A protein surface that mixes exposed strand backbone, hydrophobic side chains and charged groups poses a chemical problem: a binder has to cover the greasy parts while compensating every polar group it takes away from water. Here that surface belongs to a MoaD/ThiS family protein from Methanococcoides, and the binder is a nanobody. All structures and binding effects below are computed predictions, not measurements.

Target sequence: MSTTIKVKIFPDTPDGQAINVPDGSTYEDLLNVMDINQELVILLNDGKAVPIDDVVIEGTVTILKAISGG

Starting nanobody: QVQLVESGGGLVQAGGSLKVSCAASGRPISDFYMAWFRQAPGKEREFVSGIYRNEVSAYADSVKGRFTISRDNTKNTVSLQMDSLKPEDTAVYYCAAMRPGGLNLFSVSEMDYWGQGTQVTVSS

Computed backbone of the complex, before any changes:
Amino acid sequence: MSTTIKVKIFPDTPDGQAINVPDGSTYEDLLNVMDINQELVILLNDGKAVPIDDVVIEGTVTILKAISGG
Amino acid sequence: QVQLVESGGGLVQAGGSLKVSCAASGRPISDFYMAWFRQAPGKEREFVSGIYRNEVSAYADSVKGRFTISRDNTKNTVSLQMDSLKPEDTAVYYCAAMRPGGLNLFSVSEMDYWGQGTQVTVSS
Repeated sequence: MSTTIKVKIFPDTPDGQAINVPDGSTYEDLLNVMDINQELVILLNDGKAVPIDDVVIEGTVTILKAISGG
Repeated sequence: QVQLVESGGGLVQAGGSLKVSCAASGRPISDFYMAWFRQAPGKEREFVSGIYRNEVSAYADSVKGRFTISRDNTKNTVSLQMDSLKPEDTAVYYCAAMRPGGLNLFSVSEMDYWGQGTQVTVSS
């Protein structure tokens, strides 16, 4: 079974895309699938920060790119 | 280098179904994220659907629930099953491939290789 989420990446893709992930996937699993380095981003679900080891739930996931991650 | 060739386009009535396919040569599609884009006359090329290397799929809101992307690494093809077609789905459909890396969803600027397109026309 799968969970469908809307994923937006700011500033590059603000309109977003619907992504189907297997049920039980974590936000870390999502980032790994997309080859996104988790150290360079902040994740929000429906506007609230989420830990990357949480299980993905329905909602809109916003990925905020860090401008200077030094 | 990789070459992408689309096939399966045609004329279909609204509410109907059509499957378009993209054959890749030169490199295995397992090296790439694969995607379908479309372009209607007078509009910008827009994302339709994509598939990551591990079978996770993405869809534009306008096609979610109606279109299904799949790939066959053995045949080196990616396909788009289009159901419940509407006149607004009329467009040239393009297969595209993106090398992994970066912080990207599927976008026109991120695609490394493009096919020549196949016309899909949905009549009312």

Numbering runs sequentially along each chain, without an antibody scheme. Each variant is made from the template, meaning the best design so far.

## Variant 1: S107->K

Would you expect S107->K to loosen the binder's hold?

Prediction: No, the hold is about the same. Serine at this CDR3 position has no steady partner, whereas lysine hydrogen-bonds to the backbone of target G16. Losses elsewhere, including the salt bridge from binder D61 to target K6, may offset that gain. The starting design remains the template.

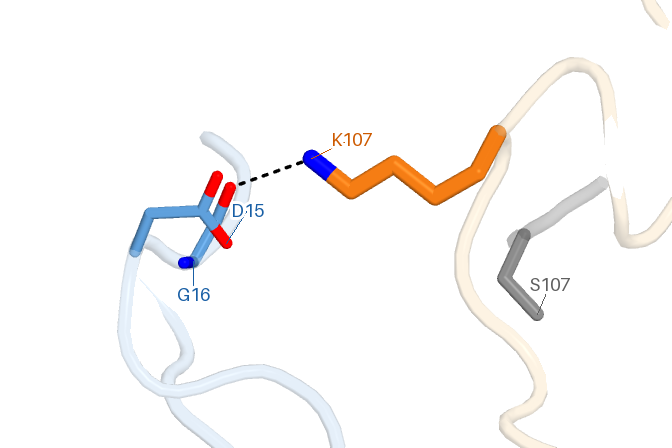
S107->K beside target D15 and G16, with the old side chain gray, the new one orange and target residues blue. The close-ups each come from a single predicted structure, whose polar contacts are dashed; some don't hold up in repeat predictions, and the text doesn't count them.

## Variant 2: A58->I

Should the A58->I variant bind worse than the template?

Prediction: Yes, worse. This CDR2 alanine just grazes target Q17, A18 and I19, and with isoleucine the binder cannot be placed reliably. There may be too little room against the strand for a branched side chain. Alanine stays.

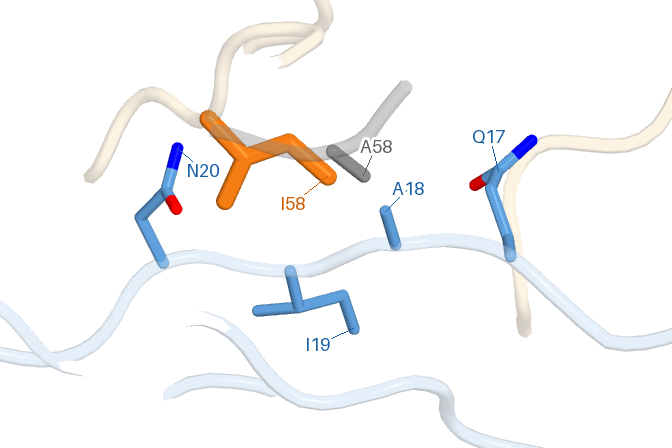
A58->I beside target Q17, A18, I19 and N20.

## Variant 3: L103->W

If we introduce L103->W, does binding go down?

Prediction: No, it holds steady. This CDR3 leucine rests against target I36 and K65, and tryptophan also reaches target I9 and V41. The ring seems to fit, but its wider contact brings no clear benefit, so leucine stays.

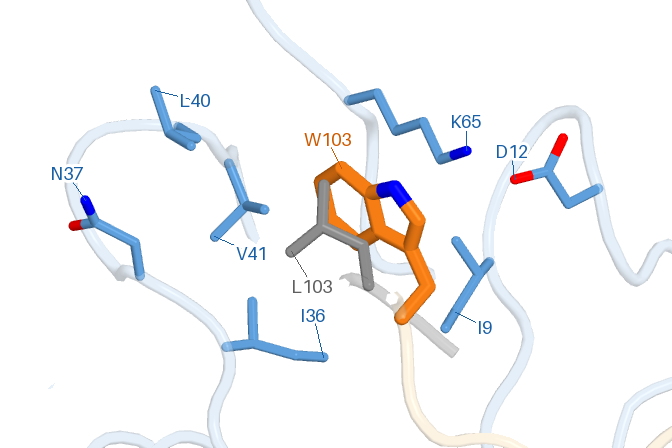
L103->W among target residues including I9, I36, V41 and K65.

## Variant 4: Y52->R

What does Y52->R do to the interaction?

Prediction: It loosens it. The CDR2 tyrosine lies against V33 and M34 of the target's helix, while the arginine variant finds no dependable binding position. A flexible, charged side chain is probably a poor cover for these hydrophobic residues. The edit is dropped.

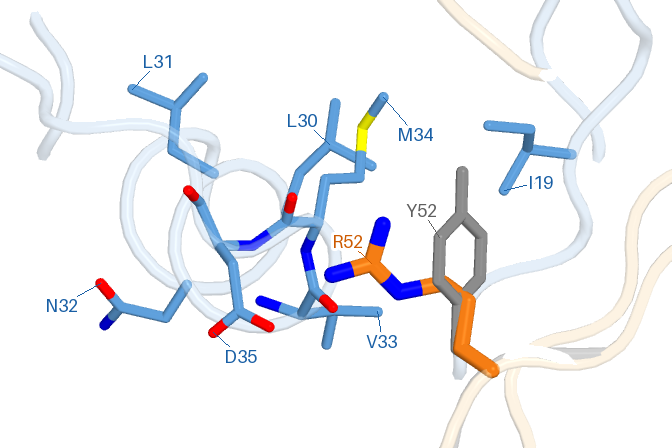
Y52->R laid onto the template's pose, near target I19, V33, M34 and D35.

## Variant 5: G102->Y

Does G102->Y reduce binding?

Prediction: No, binding holds. The CDR3 glycine only brushes target M34, D35 and I36, and tyrosine makes no lasting contact. A ring without a partner apparently adds nothing, and the template keeps glycine.

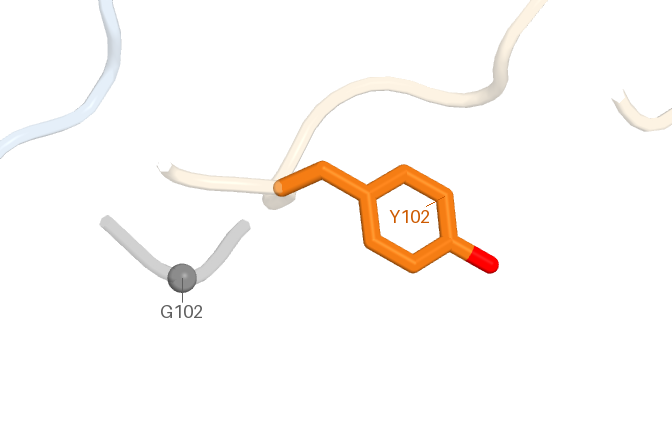
G102->Y, with no target residue close enough to be drawn.

## Variant 6: Y33->N

Would you expect Y33->N to loosen the hold?

Prediction: Yes, it loosens. The binder's Y33, in CDR1, hydrogen-bonds to target D35, and with asparagine the complex becomes uncertain. Asparagine can also donate hydrogen bonds, but it may be too short to span this gap. Tyrosine stays.

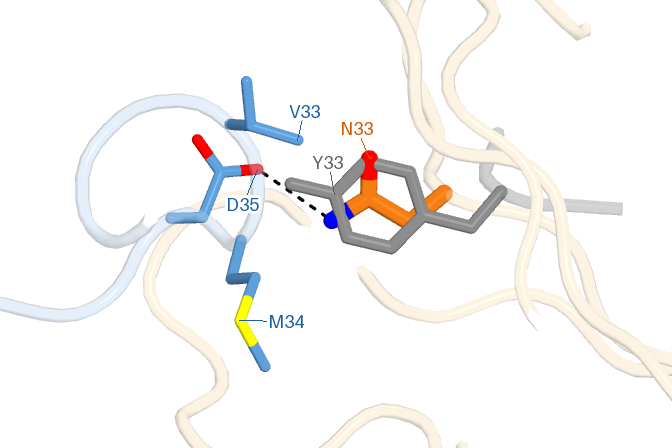
Binder Y33->N beside target V33, M34 and D35.

## Variant 7: Y59->T + N104->G

Should Y59->T + N104->G bind worse than the template?

Prediction: No, it should bind far better, and it becomes the template. In CDR2, threonine keeps tyrosine's backbone-to-backbone hydrogen bond with target A18. In CDR3, asparagine skims target I9 and M34, and glycine skims only the latter.

Elsewhere, binder Y52 gains contact with target I19 and binder V56 with target V21, while contacts with target K6 and K65 are lost. Smaller side chains may let the loops settle onto the hydrophobic surface, but neither edit can be credited alone.

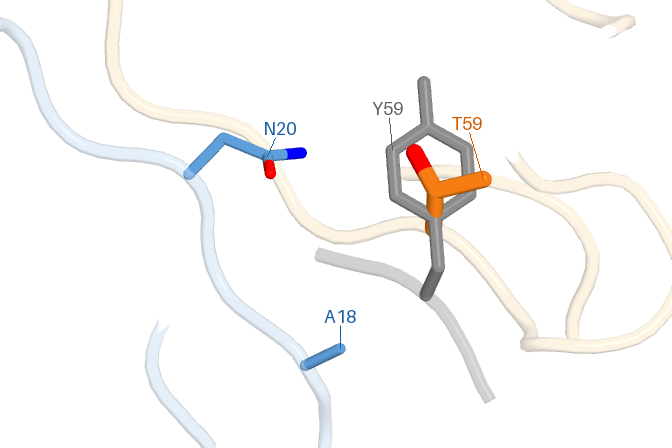
Y59->T beside target A18 and N20.

## Variant 8: N54->S

If we introduce N54->S, does binding go down?

Prediction: No, it goes up, and the edit joins the template. Either residue at this CDR2 position hardly meets target V33, so the benefit looks indirect. Binder Y33 gains hydrogen bonds to target D35 and the M34 backbone, and binder R53 gains a salt bridge to that aspartate, which loses its bond to the backbone of binder G101.

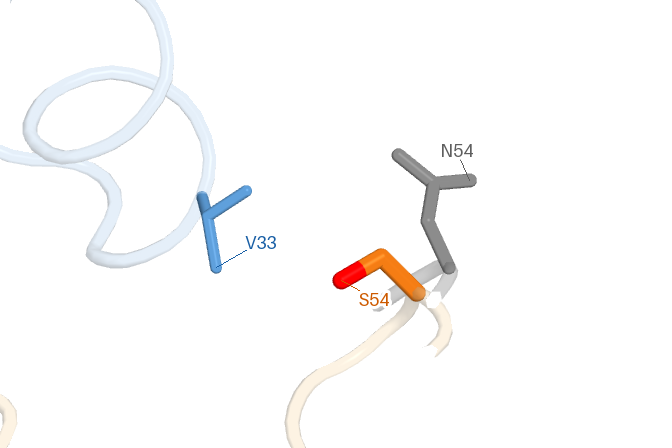
N54->S beside target V33.

## Variant 9: G101->A

What does G101->A do to the interaction?

Prediction: It loosens it. Neither residue contacts the target steadily here. Further along CDR3, L105 gains target V7 and F106 loses its packing against target Q17, which hardly explains the result. The loop may need a backbone shape that glycine adopts more easily. Glycine stays.

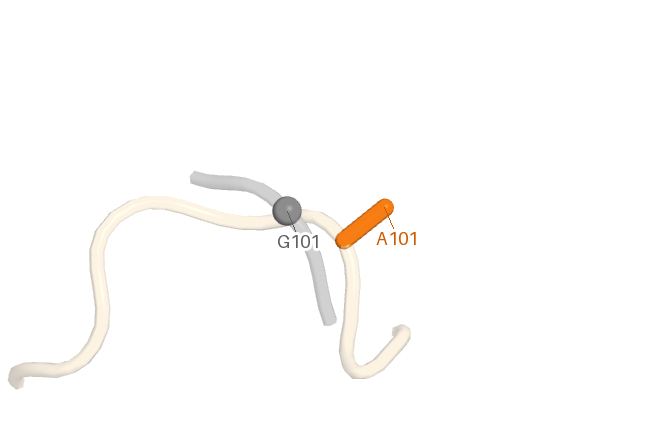
G101->A, with no target residue near enough to appear.

## Variant 10: L103->Y + L105->N

Does L103->Y + L105->N reduce binding?

Prediction: Yes, greatly. Binder position 103 trades target D12 for I9, I36 and K65. Binder L105 nestles among target I9, T13, Q17 and M34, of which asparagine retains only T13. A polar amide in this partly hydrophobic site is the likelier culprit, although the pair does not isolate it. Neither edit is kept.

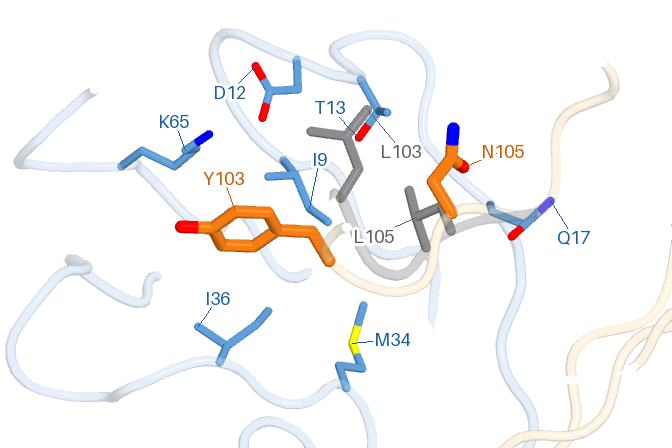
L103->Y + L105->N among target residues including I9, T13, M34 and I36.

## Variant 11: Y52->S

Would you expect Y52->S to loosen the hold?

Prediction: Yes, it loosens sharply. Tyrosine now covers target I19, V33 and M34, and with serine no convincing complex emerges. Serine offers a hydroxyl but no ring, suggesting that this position needs bulk to reach both strand and helix. The template stands.

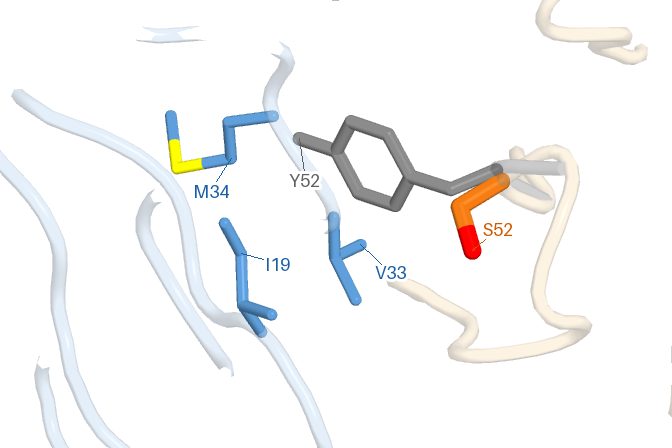
Y52->S laid onto the template's pose, near target I19, V33 and M34.

## Variant 12: S57->L + L105->S

Should S57->L + L105->S bind worse than the template?

Prediction: Yes, far worse. In CDR2, S57 pairs backbone to backbone with target N20 and makes a further hydrogen bond to it, while binder L105 fills the site around target I9 and M34. The variant has no reliable placement. Crowding at 57, lost packing at 105 or both could be responsible, and both edits are dropped.

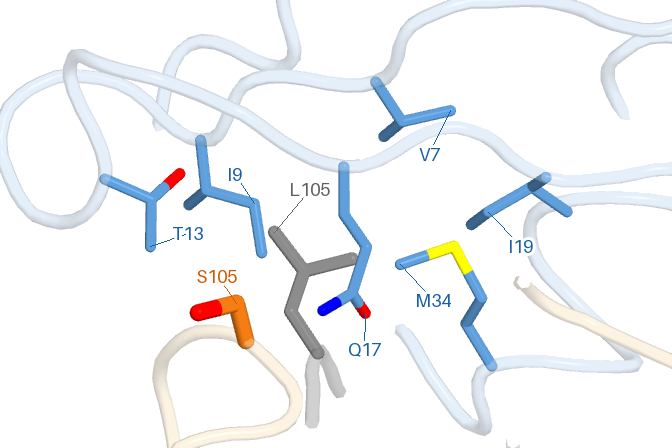
L105->S laid onto the template's pose, near target V7, I9, T13, Q17, I19 and M34.

## Variant 13: S54->N + T59->Y

If we introduce S54->N + T59->Y, does binding go down?

Prediction: Yes, it drops. Tyrosine bonds to the backbone of target A18 and leans on target N20, both of which threonine touches only lightly in this template. Asparagine loses serine's faint contact with target V33, and the bonds that binder Y33 and R53 gained in variant 8 disappear. Undoing that variant could account for the drop, leaving the role of position 59 unresolved. S54 and T59 stay.

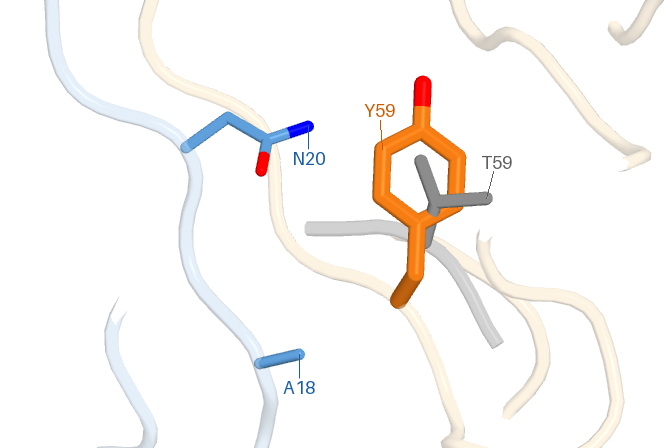
T59->Y beside target A18 and N20.

## Variant 14: L103->Y + L105->Y

What does L103->Y + L105->Y do to the interaction?

Prediction: It loosens it. Position 103 again trades target D12 for I9, I36 and K65. Tyrosine at 105 keeps target I9, T13 and Q17 and adds G16, but loses M34. Variant 10 differs only at 105 and fares worse still, so a ring appears to replace leucine's packing better than an amide does. Both leucines stay.

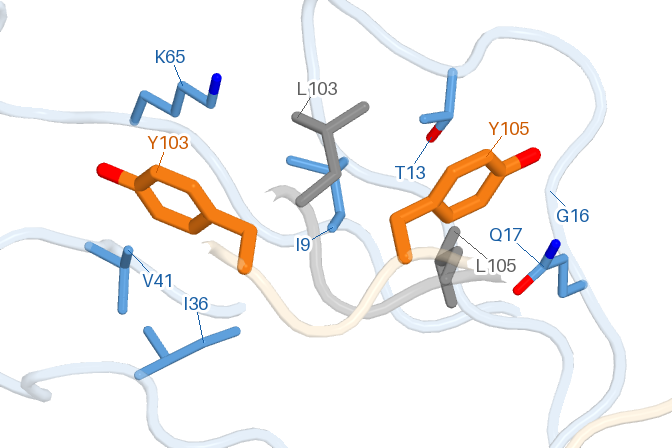
L103->Y + L105->Y among target residues including I9, T13, G16, Q17 and I36.

## Variant 15: R53->N

Does R53->N reduce binding?

Prediction: No, it increases it, and the edit enters the template. This CDR2 arginine forms a salt bridge with target D35, whereas asparagine merely grazes target V33. Binder Y33 and S57 also lose hydrogen bonds, but the backbone of binder G101 regains target D35, and binder L105 reaches target V7. The salt bridge may be worth little, since pairing charges costs them favorable contact with water.

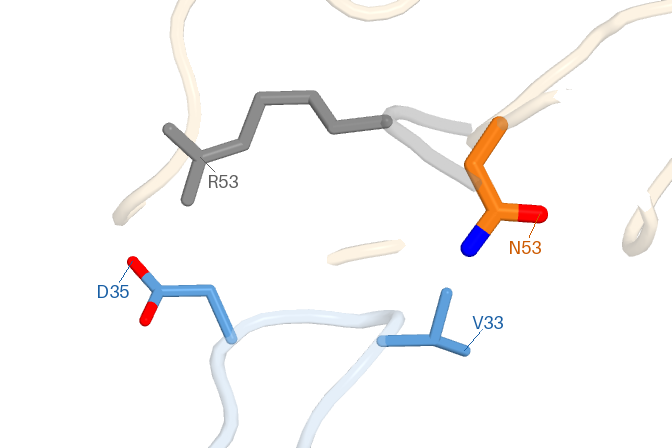
R53->N beside target V33 and D35.

## Variant 16: S57->Q

Would you expect S57->Q to loosen the hold?

Prediction: Yes, severely. Serine pairs its backbone with that of target N20, and the glutamine variant cannot be positioned with confidence. Glutamine has the same backbone groups and is also polar, so its length is the probable obstacle. Serine stays.

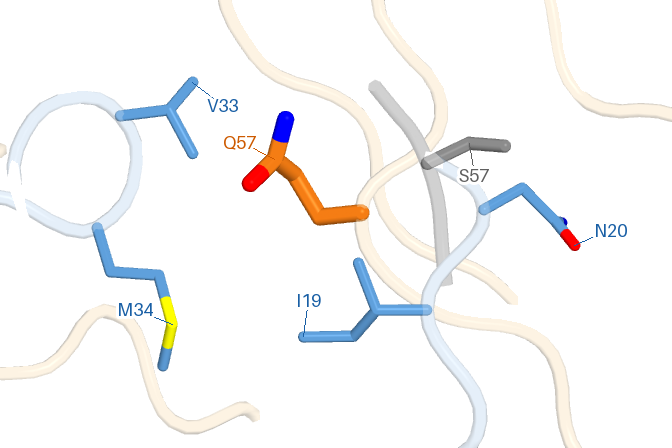
S57->Q laid onto the template's pose, near target I19, N20, V33 and M34.

## Variant 17: S57->Q + S107->K

Should S57->Q + S107->K bind worse than the template?

Prediction: Yes, far worse. In the template, S57 pairs with target N20 and S107 has no steady partner, while the variant yields no trustworthy complex. Glutamine alone is enough for a large predicted loss, and lysine does not rescue it. Neither is kept.

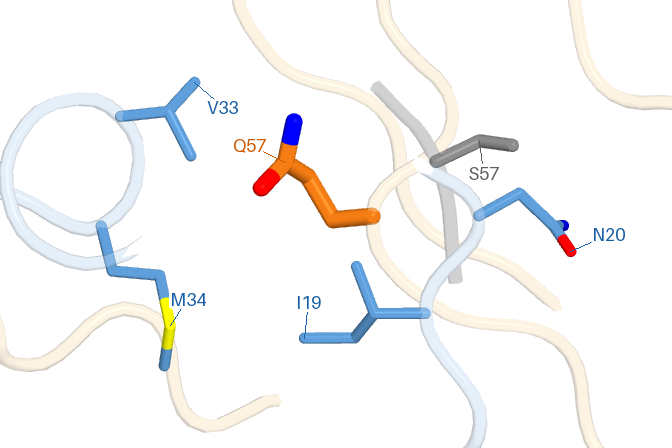
S57->Q in this variant, laid onto the template's pose near target I19, N20, V33 and M34.

## Variant 18: Y52->F

If we introduce Y52->F, does binding go down?

Prediction: Yes, it drops. Phenylalanine covers target I19, V33 and M34 just as tyrosine does, so the contacts do not explain the loss. The hydroxyl might help through water or by supporting the binder's own loops. Tyrosine stays.

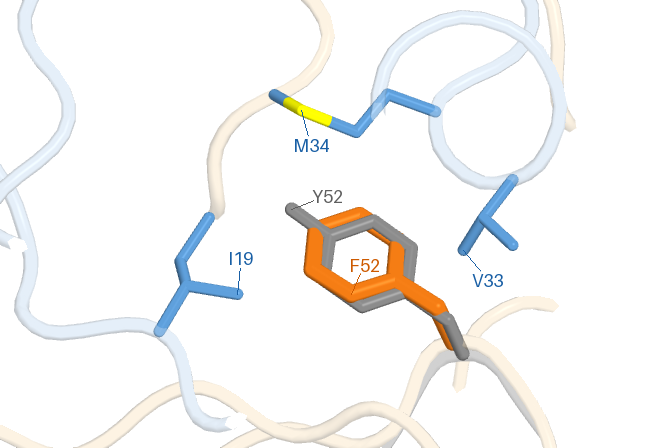
Y52->F beside target I19, V33 and M34.

## What this target wants

The best design overall is variant 15, carrying R53->N + N54->S + Y59->T + N104->G. It is predicted to bind far better than the start, with moderate confidence in its modelled interface.

Final nanobody: QVQLVESGGGLVQAGGSLKVSCAASGRPISDFYMAWFRQAPGKEREFVSGIYNSEVSATADSVKGRFTISRDNTKNTVSLQMDSLKPEDTAVYYCAAMRPGGLGLFSVSEMDYWGQGTQVTVSS

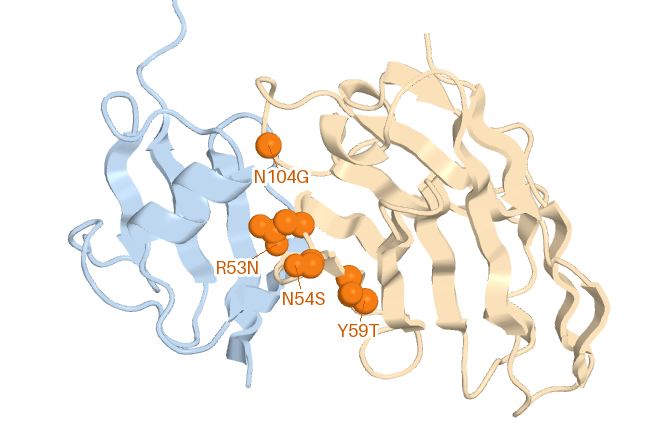
The final complex, with the target pale blue, the binder pale orange and side chains that differ from the start as orange spheres.

The predictions favor a hydrophobic center, with binder Y52 over target I19, V33 and M34, and binder L105 among target V7, I9, T13, Q17 and M34. Tyrosine outperforms arginine, serine and even phenylalanine at 52. Leucine looks preferable at 105, though that evidence comes only from paired edits.

Alongside, binder S57 and T59 pair their backbones with target N20 and A18. The predictions favor small side chains at 57 and 58, so added bulk there is best avoided. They also favor the binder's Y33, against the target's helix, and G101, whose backbone bonds to target D35.

At the binder's periphery, they prefer asparagine at 53 to a salt-bridging arginine, serine at 54, and T59 with G104 as a pair. Larger residues tried singly at 102, 103 and 107 are tolerated without predicted gain, so extra contacts alone are a poor reason to keep an edit.